Target, the C-terminal domain-containing protein of an AMP-binding enzyme from Pseudomonadota (possibly one domain of it): MIISGGYNVYPKEVEDILNELNQIDETAVFGIPDNDLGERVAAAIVMVKNEQFNQVEIETFVNNKLARYKQPRRYVVLDSLPRNTMGKVQKNELRSKFSRP
Starting binder, a 117-residue nanobody: QVQLQESGGGLVEAGGSLRLSCLGSGLIGSLNRLGWFRQAPGKEREFVASIRWKSGVTNYADSVKGRFTISRDNAKNTVYLQMSSLKPEDTAVYYCAGFGSSGDEVWGQGTQVTVSS

Here is the predicted structure of the unmutated complex.
């Protein structure tokens, strides 16, 4: 659970919406530190091969499906998500890598 | 809620082939990766193969490369494992599993594959 501006944001709800997009292969939603909100919503995106990342297109889709406070405020594009040997996504590694100013 | 159901296991002679199916119910696309694991009696469960649900990118354990093929049919919510050149050491309960990004971990109940000499 992410707490952004005093609102509860559940990564799975946001991930499920992003996963509706055929151009997105994998996604992970996590919180990163924010001076104003406490945390802000971030999304790591792995694109399907030969699909180009278009943040405006993704944000337009998300805006039609999620309340504004749930919407990712940062997108990062990766070749793959960090996973342990059991295949579980390591969101702590994403938070650590992308929380730095 | 996603549920997974395996089918297609059975008894087969060494050198033979089997095709396992894994039918998903619910929002299977929320599981970014699906795969097959197996557990022989007295052994740890081990990875066999995986597939990224959307892209179809595959990965295989070294012990099955060239003999097993994982595939999926998005329209049927189904993942397949085509097993060829089967060996007695492939005997195990085969599990379908799926993994999402928020700790989603779903396992089927397993299907027995027995390879006789």
């Amino acid at each position: 659970m992410i707490i952004s501006g005093g609102y509860n944001v559940y990564p799975k709800e946001v991930e499920d919406i992003l996963n509706e997009l055929n151009q997105i292969d994998e996604t992970a939603v996590f919180g990163i530190p924010d001076n104003d909100l406490g945390e802000r919503v971030a999304a790591a995106i792995v694109m399907v091969k030969n699909e180009q990342f278009n943040q405006v297109e993704i944000e337009t889709f998300v805006n039609n499906k999620l309340a504004r406070y749930k919407q990712p405020r940062r997108y990062v594009v990766l070749d793959s998500l960090p996973r342990n040997t059991m295949g579980k996504v390591q969101k702590n590694e994403l938070r650590s890598k992308f929380s730095r100013p | 809620q996603v549920q997974l159901q395996e089918s297609g296991g059975g008894l087969v002679e060494a050198g033979g082939s089997l095709r396992l199916s894994c039918l998903g119910s619910g929002l299977i696309g929320s599981l970014n990766r699906l795969g097959w694991f197996r557990q022989a009696p007295g052994k740890e469960r081990e990875f066999v193969a995986s597939i990224r649900w959307k892209s179809g990118v595959t990965n295989y354990a070294d012990s099955v490369k060239g003999r097993f093929t994982i595939s999926r049919d998005n329209a049927k919510n189904t993942v397949y494992l085509q097993m060829s050149s089967l060996k007695p050491e492939d005997t195990a309960v085969y599990y379908c599993a799926g993994f999402g990004s928020s700790g989603d971990e779903v396992w089927g109940q397993g299907t027995q594959v027995t390879v006789s000499s």

Binder residues are numbered sequentially along the chain shown, not by an antibody scheme. Structures and binding effects alike were computed, the latter from a model's interface score; nothing was measured.

The site on the target combines a helix (Pro11, Lys12, Glu15, Asp16, Asn19), a strand (Asp25 to Ala28) and loops that include Arg83 and Met86 to Val89, with Lys91 close by. It therefore offers acidic patches, several basic side chains, exposed backbone and a greasy spot at Met86. In the starting model, CDR1 and CDR2 of the binder lay over Asn19 and the acidic pair Asp25 and Glu26, while CDR3 reached Lys12, Glu15, Ala28 and the lysines at 88 and 91.

## Design 1: p.Arg33Leu

This CDR1 mutation was predicted to improve binding, and it became part of the baseline. Arg33 had formed a salt bridge with target Glu26 but sat close to target Arg83, a like charge. Leu33 gave up the salt bridge and still packed against Arg83. Relief from that repulsion probably helped, and the binder's Arg52 still paired with Glu26.

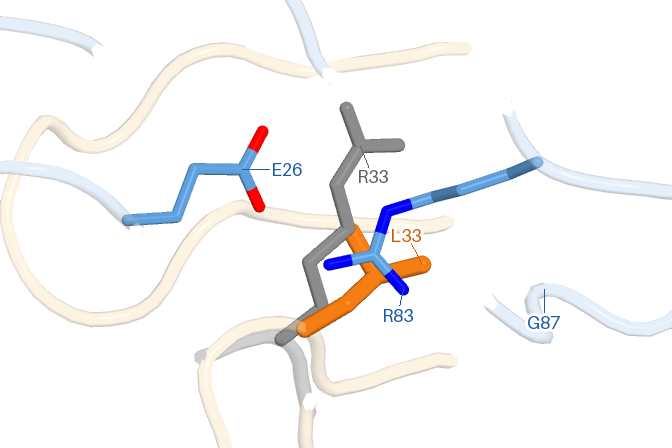
The p.Arg33Leu mutation, with the old side chain in gray, the new one in orange and target residues Glu26, Arg83 and Gly87 in blue. The close-ups each come from a single predicted structure, whose polar contacts are dashed; the text goes by what most predictions agree on, which may be fewer bonds.

## Design 2: p.Phe99Tyr

With this CDR3 mutation, the design was predicted to bind worse than the baseline, which stayed unchanged. Phe99 had packed on target Met86 and Gly87. Tyr99 kept those contacts, touched Lys88 and added a side-chain hydrogen bond to the backbone of Met86, while Arg52 lost its packing on Asp25. The contacts don't clearly explain the decline, though a polar hydroxyl may suit this greasy spot less well.

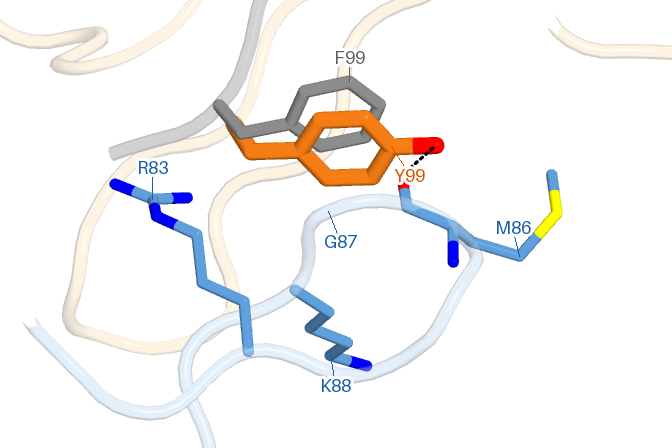
The p.Phe99Tyr mutation beside target residues Arg83, Met86, Gly87 and Lys88.

## Design 3: p.Gly100Leu

This mutation was predicted to be highly damaging, so the baseline was kept. Gly100, in CDR3, had made only slight contact with target Val89. The model could not place the leucine version reliably, which leaves no new contacts to interpret. A plausible reason is size: a bulky side chain may not fit where there had been none.

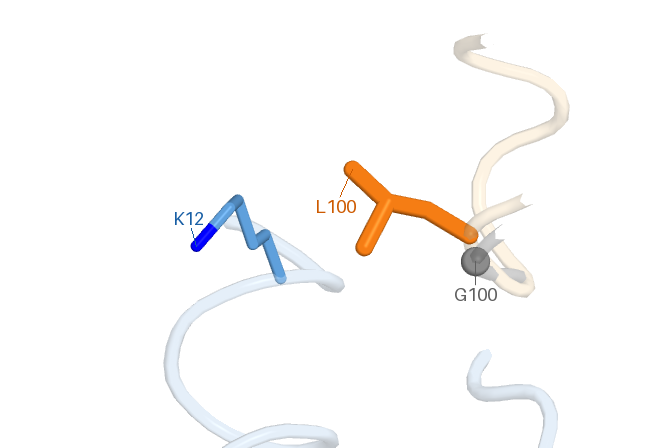
The p.Gly100Leu mutation, shown with target residue Lys12.

## Design 4: p.Arg52Ser/p.Lys54His/p.Phe99His

Together, these three mutations were predicted to impair binding severely, and none was carried forward. In the baseline, Arg52 formed salt bridges with target Asp25 and Glu26, Lys54 hydrogen-bonded to the backbone of Asn19, Leu21 and Ile24, and Phe99 packed on Met86 and Gly87. All three contact points changed at once and no dependable pose emerged, so the loss cannot be assigned to any one of them.

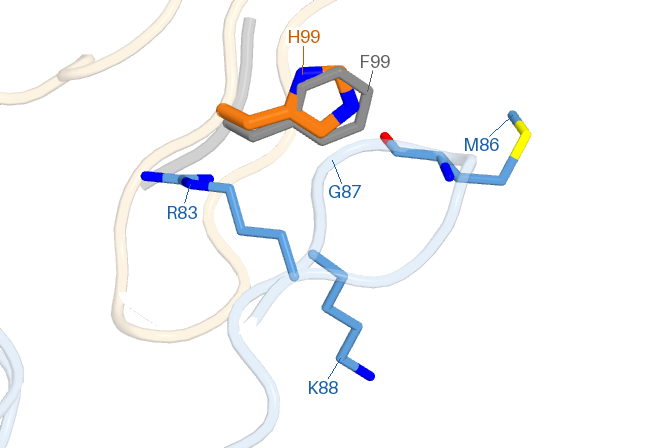
The p.Phe99His mutation from this design, with target residues Arg83, Met86, Gly87 and Lys88.

## Design 5: p.Ser101Arg

By the score, this design was far inferior to the baseline, which remained in place. Ser101, in CDR3, had used its side chain to hydrogen-bond to the backbone of target Thr27 and its own backbone to reach Lys91, while packing on Ala28. The arginine model was too uncertain to read. Arginine is much larger than serine, and crowding is a likely cause.

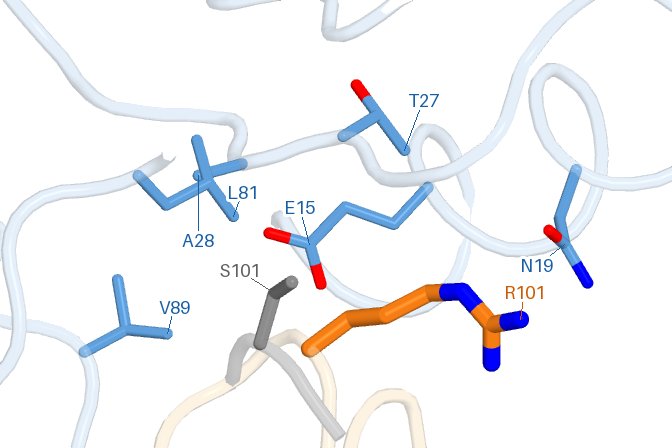
The p.Ser101Arg mutation among target residues Glu15, Asn19, Thr27, Ala28, Leu81 and Val89.

## Design 6: p.Ser101Pro

Proline at the same position was predicted to diminish binding, and the baseline held. Pro101 packed on target Glu15, Thr27 and Ala28 and kept the backbone hydrogen bond to Lys91. Having no hydroxyl, it lost the side-chain bond to Thr27, which may account for the decline. Arg52 and Ser55 also stopped packing on Asp25.

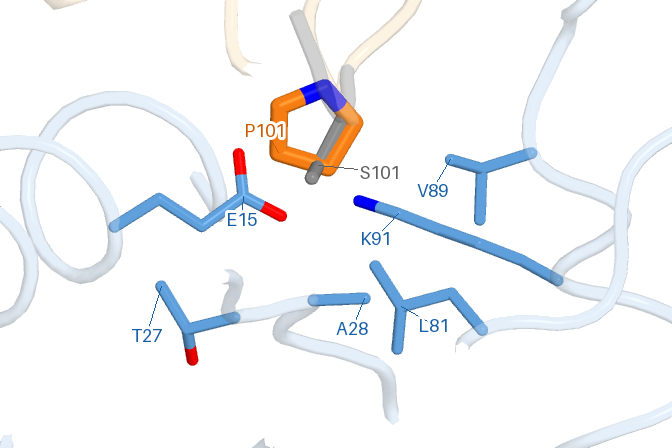
The p.Ser101Pro mutation, with target residues Glu15, Thr27, Ala28, Leu81, Val89 and Lys91.

## Design 7: p.Ser101Trp

Tryptophan here was predicted to be severely damaging, and Ser101 was retained. The aromatic ring replaced a small side chain that had bonded to Thr27 and rested on Ala28, and the model settled on no trustworthy arrangement. As with arginine, sheer size is the simplest explanation.

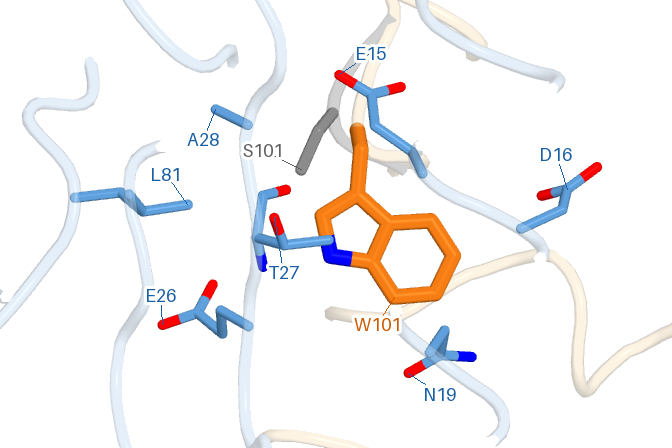
The p.Ser101Trp mutation near target residues Glu15, Asp16, Asn19, Glu26, Thr27, Ala28 and Leu81.

## Design 8: p.Asn32Gln

This CDR1 mutation was predicted to boost binding, and it joined p.Arg33Leu in the baseline. Asn32 had hydrogen-bonded to target Asn19 and packed on Glu26. Gln32 kept both contacts, packed on Asn19 as well, and added a side-chain hydrogen bond to the backbone of Thr27. Glutamine carries the same amide on a longer chain, which probably gave it the extra reach. Ser101 also gained packing on Val89.

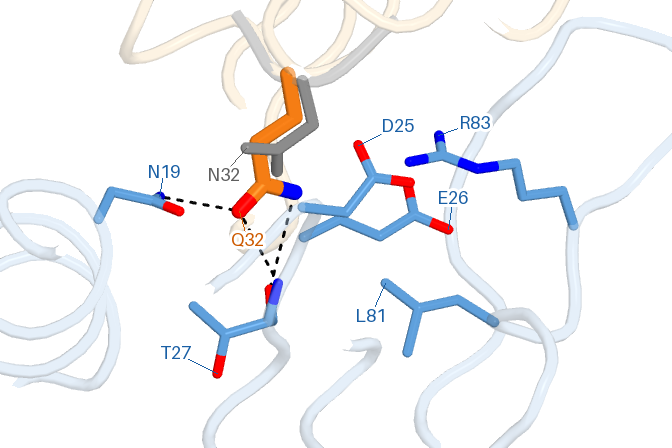
The p.Asn32Gln mutation, with target residues Asn19, Asp25, Glu26, Thr27, Leu81 and Arg83.

## Design 9: p.Phe99Met/p.Ser101Tyr/p.Ser102Tyr

This CDR3 triple was predicted to bind far worse than the baseline, and all three mutations were dropped. Phe99 had packed on target Met86, Gly87 and Lys88; Ser101 had bonded to Thr27 and Lys91; Ser102 had packed on Lys12 and hydrogen-bonded to Glu15 and Lys91. No credible pose replaced these contacts. Two large tyrosines in place of serines may have crowded the loop, but the design cannot separate the three effects.

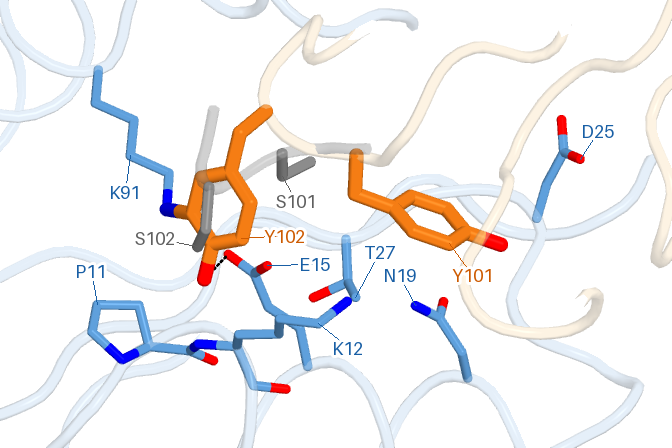
The p.Ser102Tyr and p.Ser101Tyr mutations, with target residues Pro11, Lys12, Glu15, Asn19, Asp25, Thr27 and Lys91.

## Design 10: p.Ser102Ile

On its own, this mutation was predicted to impair binding greatly, leaving the baseline as it was. Ser102 had sat among target Lys12, Glu15 and Lys91, hydrogen-bonding to the last two. Isoleucine is bulkier and its side chain cannot form hydrogen bonds, so it probably suits this polar pocket poorly. The modelled pose was too unsure to show more.

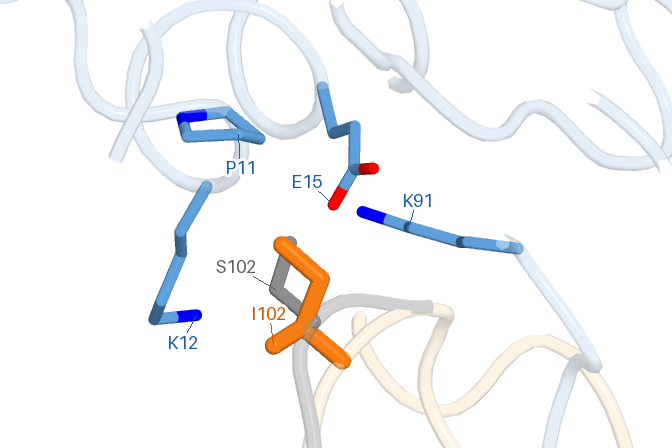
The p.Ser102Ile mutation, with target residues Pro11, Lys12, Glu15 and Lys91.

## Design 11: p.Gly29Ser/p.Arg52Phe/p.Asp104Pro

This combination was superior by the score, and all three mutations entered the baseline. Ser29 only grazed target Asn19. Phe52 still packed on Asp25 and Glu26 but gave up Arg52's salt bridges, and Pro104 lost Asp104's salt bridge with Lys12. Elsewhere, Leu27 gained packing on Asp16 and the backbone of Phe99 gained a hydrogen bond to Arg83, while Ser55 lost its packing on Asp25 and Phe99 its packing on Lys88. The gain belongs to the set, and the contacts do not show which member earned it.

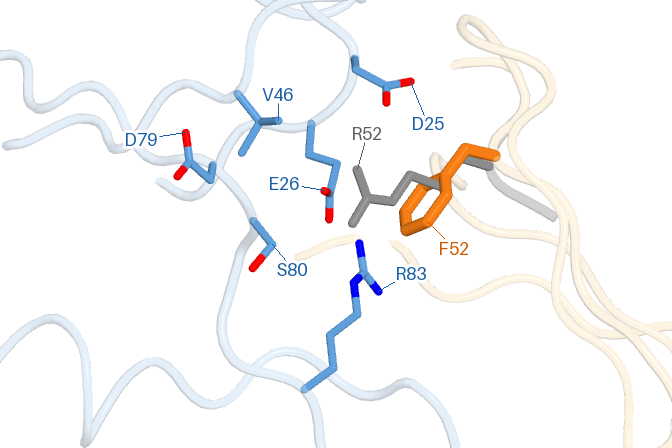
The p.Arg52Phe mutation from this design, with target residues Asp25, Glu26, Val46, Asp79, Ser80 and Arg83.

## Design 12: p.Phe52Leu

This mutation was predicted to be tolerated, with binding essentially unchanged, so the baseline kept Phe52. Leu52 packed on target Asp25 but no longer on Glu26, and Leu27 lost its contact with Asp16. Either hydrophobic side chain appears to serve here, with no clear need for an aromatic ring.

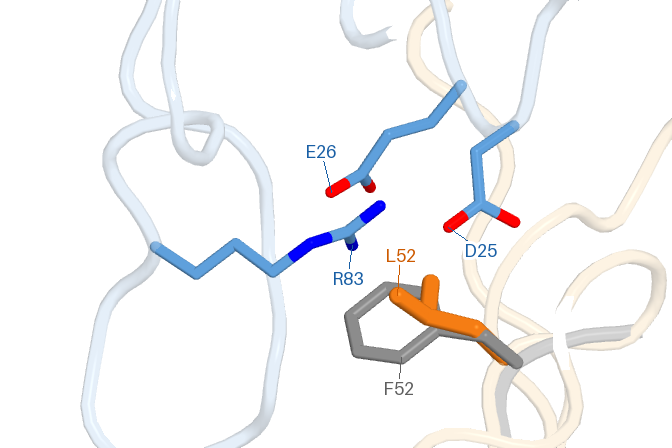
The p.Phe52Leu mutation, with target residues Asp25, Glu26 and Arg83.

## Design 13: p.Ser102Tyr

Tested alone, this mutation was predicted to be strongly damaging, and Ser102 stayed in the baseline. Tyrosine retains a hydroxyl, yet the model found no convincing way to seat it between target Lys12, Glu15 and Lys91. That points to size as a probable problem at this position.

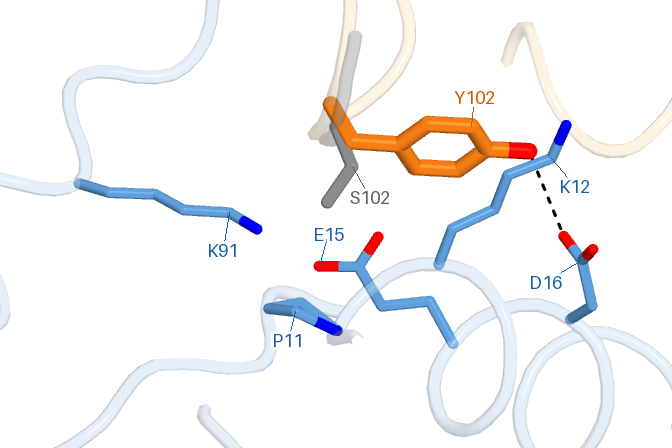
The p.Ser102Tyr mutation, with target residues Pro11, Lys12, Glu15, Asp16 and Lys91.

## Design 14: p.Ser30Arg

The score barely distinguished this CDR1 mutation from the baseline, which was left unaltered. Ser30 had only grazed target Lys12, Asp16 and Asn19. Arg30 formed a salt bridge with Asp16 but came close to Lys12, so attraction and repulsion may have offset each other. The binder's Glu105 gained a salt bridge with Lys88, while Leu27 lost its packing on Asp16.

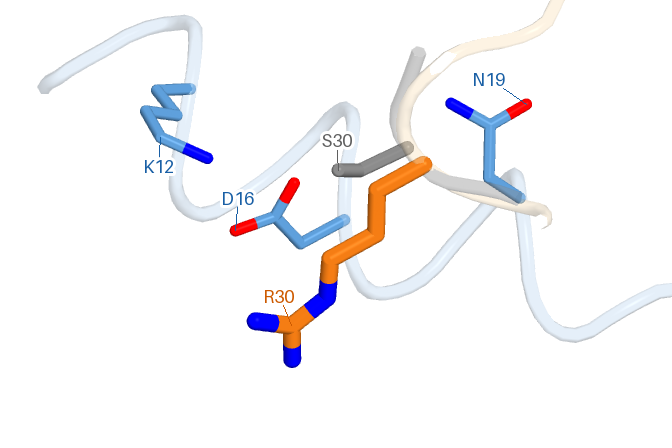
The p.Ser30Arg mutation, with target residues Lys12, Asp16 and Asn19.

## Design 15: p.Gln32Lys

Lysine at position 32 was predicted to be highly damaging, and Gln32 was kept. Gln32 had hydrogen-bonded to target Asn19 and to the backbone of Thr27, and had packed on Asn19 and Glu26. Lysine replaces the neutral amide with a positive charge, which may not support the same bonding. Without a reliable pose, that remains a guess.

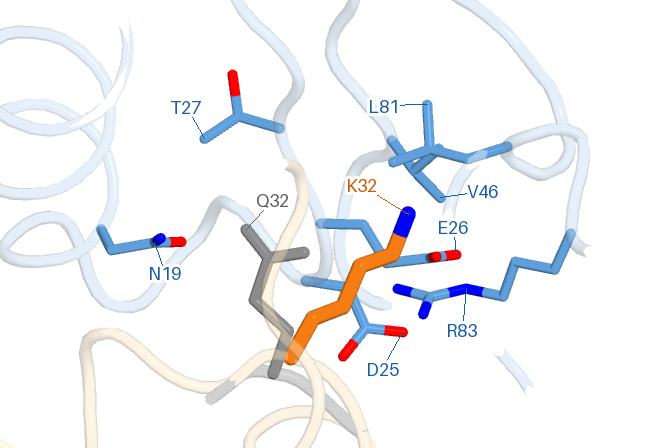
The p.Gln32Lys variant laid onto the earlier design's pose, with target residues Asn19, Asp25, Glu26, Thr27, Val46, Leu81 and Arg83.

## Design 16: p.Ser101Thr

Even this small change was predicted to bind far worse, and the baseline stood. Thr101 kept its side-chain bond to the backbone of Thr27 and its packing on Ala28 and Val89, and gained a hydrogen bond to Glu15. It lost the backbone bond to Lys91. Leu27, Gln32 and Phe99 each lost a contact too, so the added methyl may have shifted the fit, though the size of the drop is not fully explained.

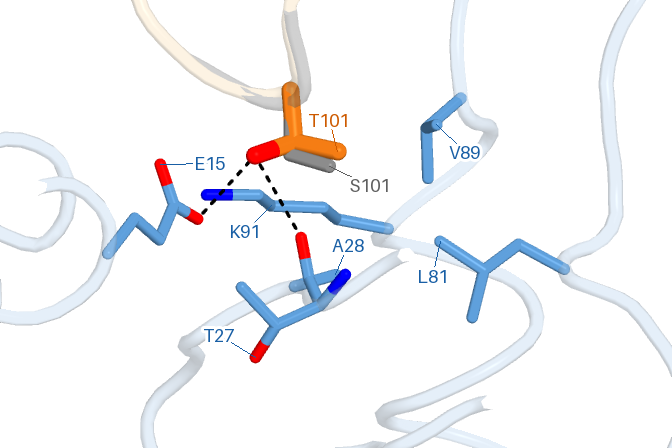
The p.Ser101Thr mutation, with target residues Glu15, Thr27, Ala28, Leu81, Val89 and Lys91.

## The final design

The best design was the eleventh, predicted to bind far better than the start. It carried p.Gly29Ser/p.Asn32Gln/p.Arg33Leu/p.Arg52Phe/p.Asp104Pro.

Final binder: QVQLQESGGGLVEAGGSLRLSCLGSGLISSLQLLGWFRQAPGKEREFVASIFWKSGVTNYADSVKGRFTISRDNAKNTVYLQMSSLKPEDTAVYYCAGFGSSGPEVWGQGTQVTVSS

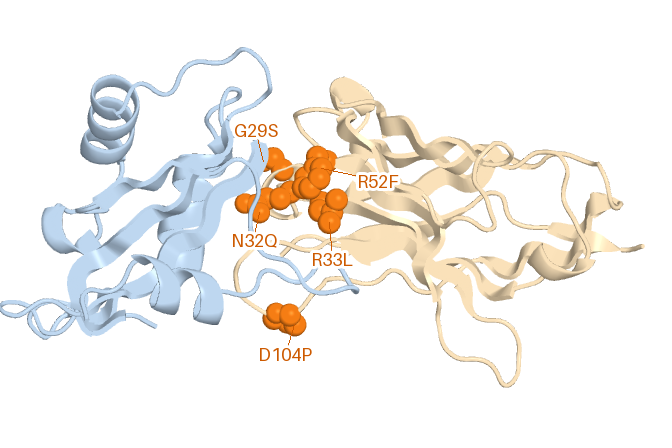
The whole final complex, with the target in pale blue, the binder in pale orange and the side chains that differ from the start as orange spheres.

## What this target wants from a binder

The predictions favor a small, polar CDR3 tip. Serine at 101 outscored every replacement, including threonine, and serine at 102 outscored isoleucine and tyrosine. These serines met Thr27, Glu15 and Lys91 of the target. Bulk at 101 and 102 is best avoided, and probably at 100 too, where only leucine was tried.

In CDR1, position 32 favored a neutral amide, with glutamine ahead of asparagine and lysine strongly disfavored. Position 33, near target Arg83, favored leucine over arginine. Position 30 accepted serine or arginine equally.

Position 52 worked with phenylalanine or leucine against Asp25 and Glu26. Arginine was replaced there only as part of a set, so its own merit is unsettled, as are the separate effects of Ser29 and Pro104. Phenylalanine at 99 suited Met86 better than tyrosine did; histidine and methionine appeared only in failed combinations.

Lys54 bonded to the backbone of Asn19, Leu21 and Ile24, and was changed only in one failed triple. Ser55, which bonded to Asp25, and Phe37 and Trp107, which packed on Met86, were never varied. Keeping all four is prudent, but their importance is inferred from contacts alone.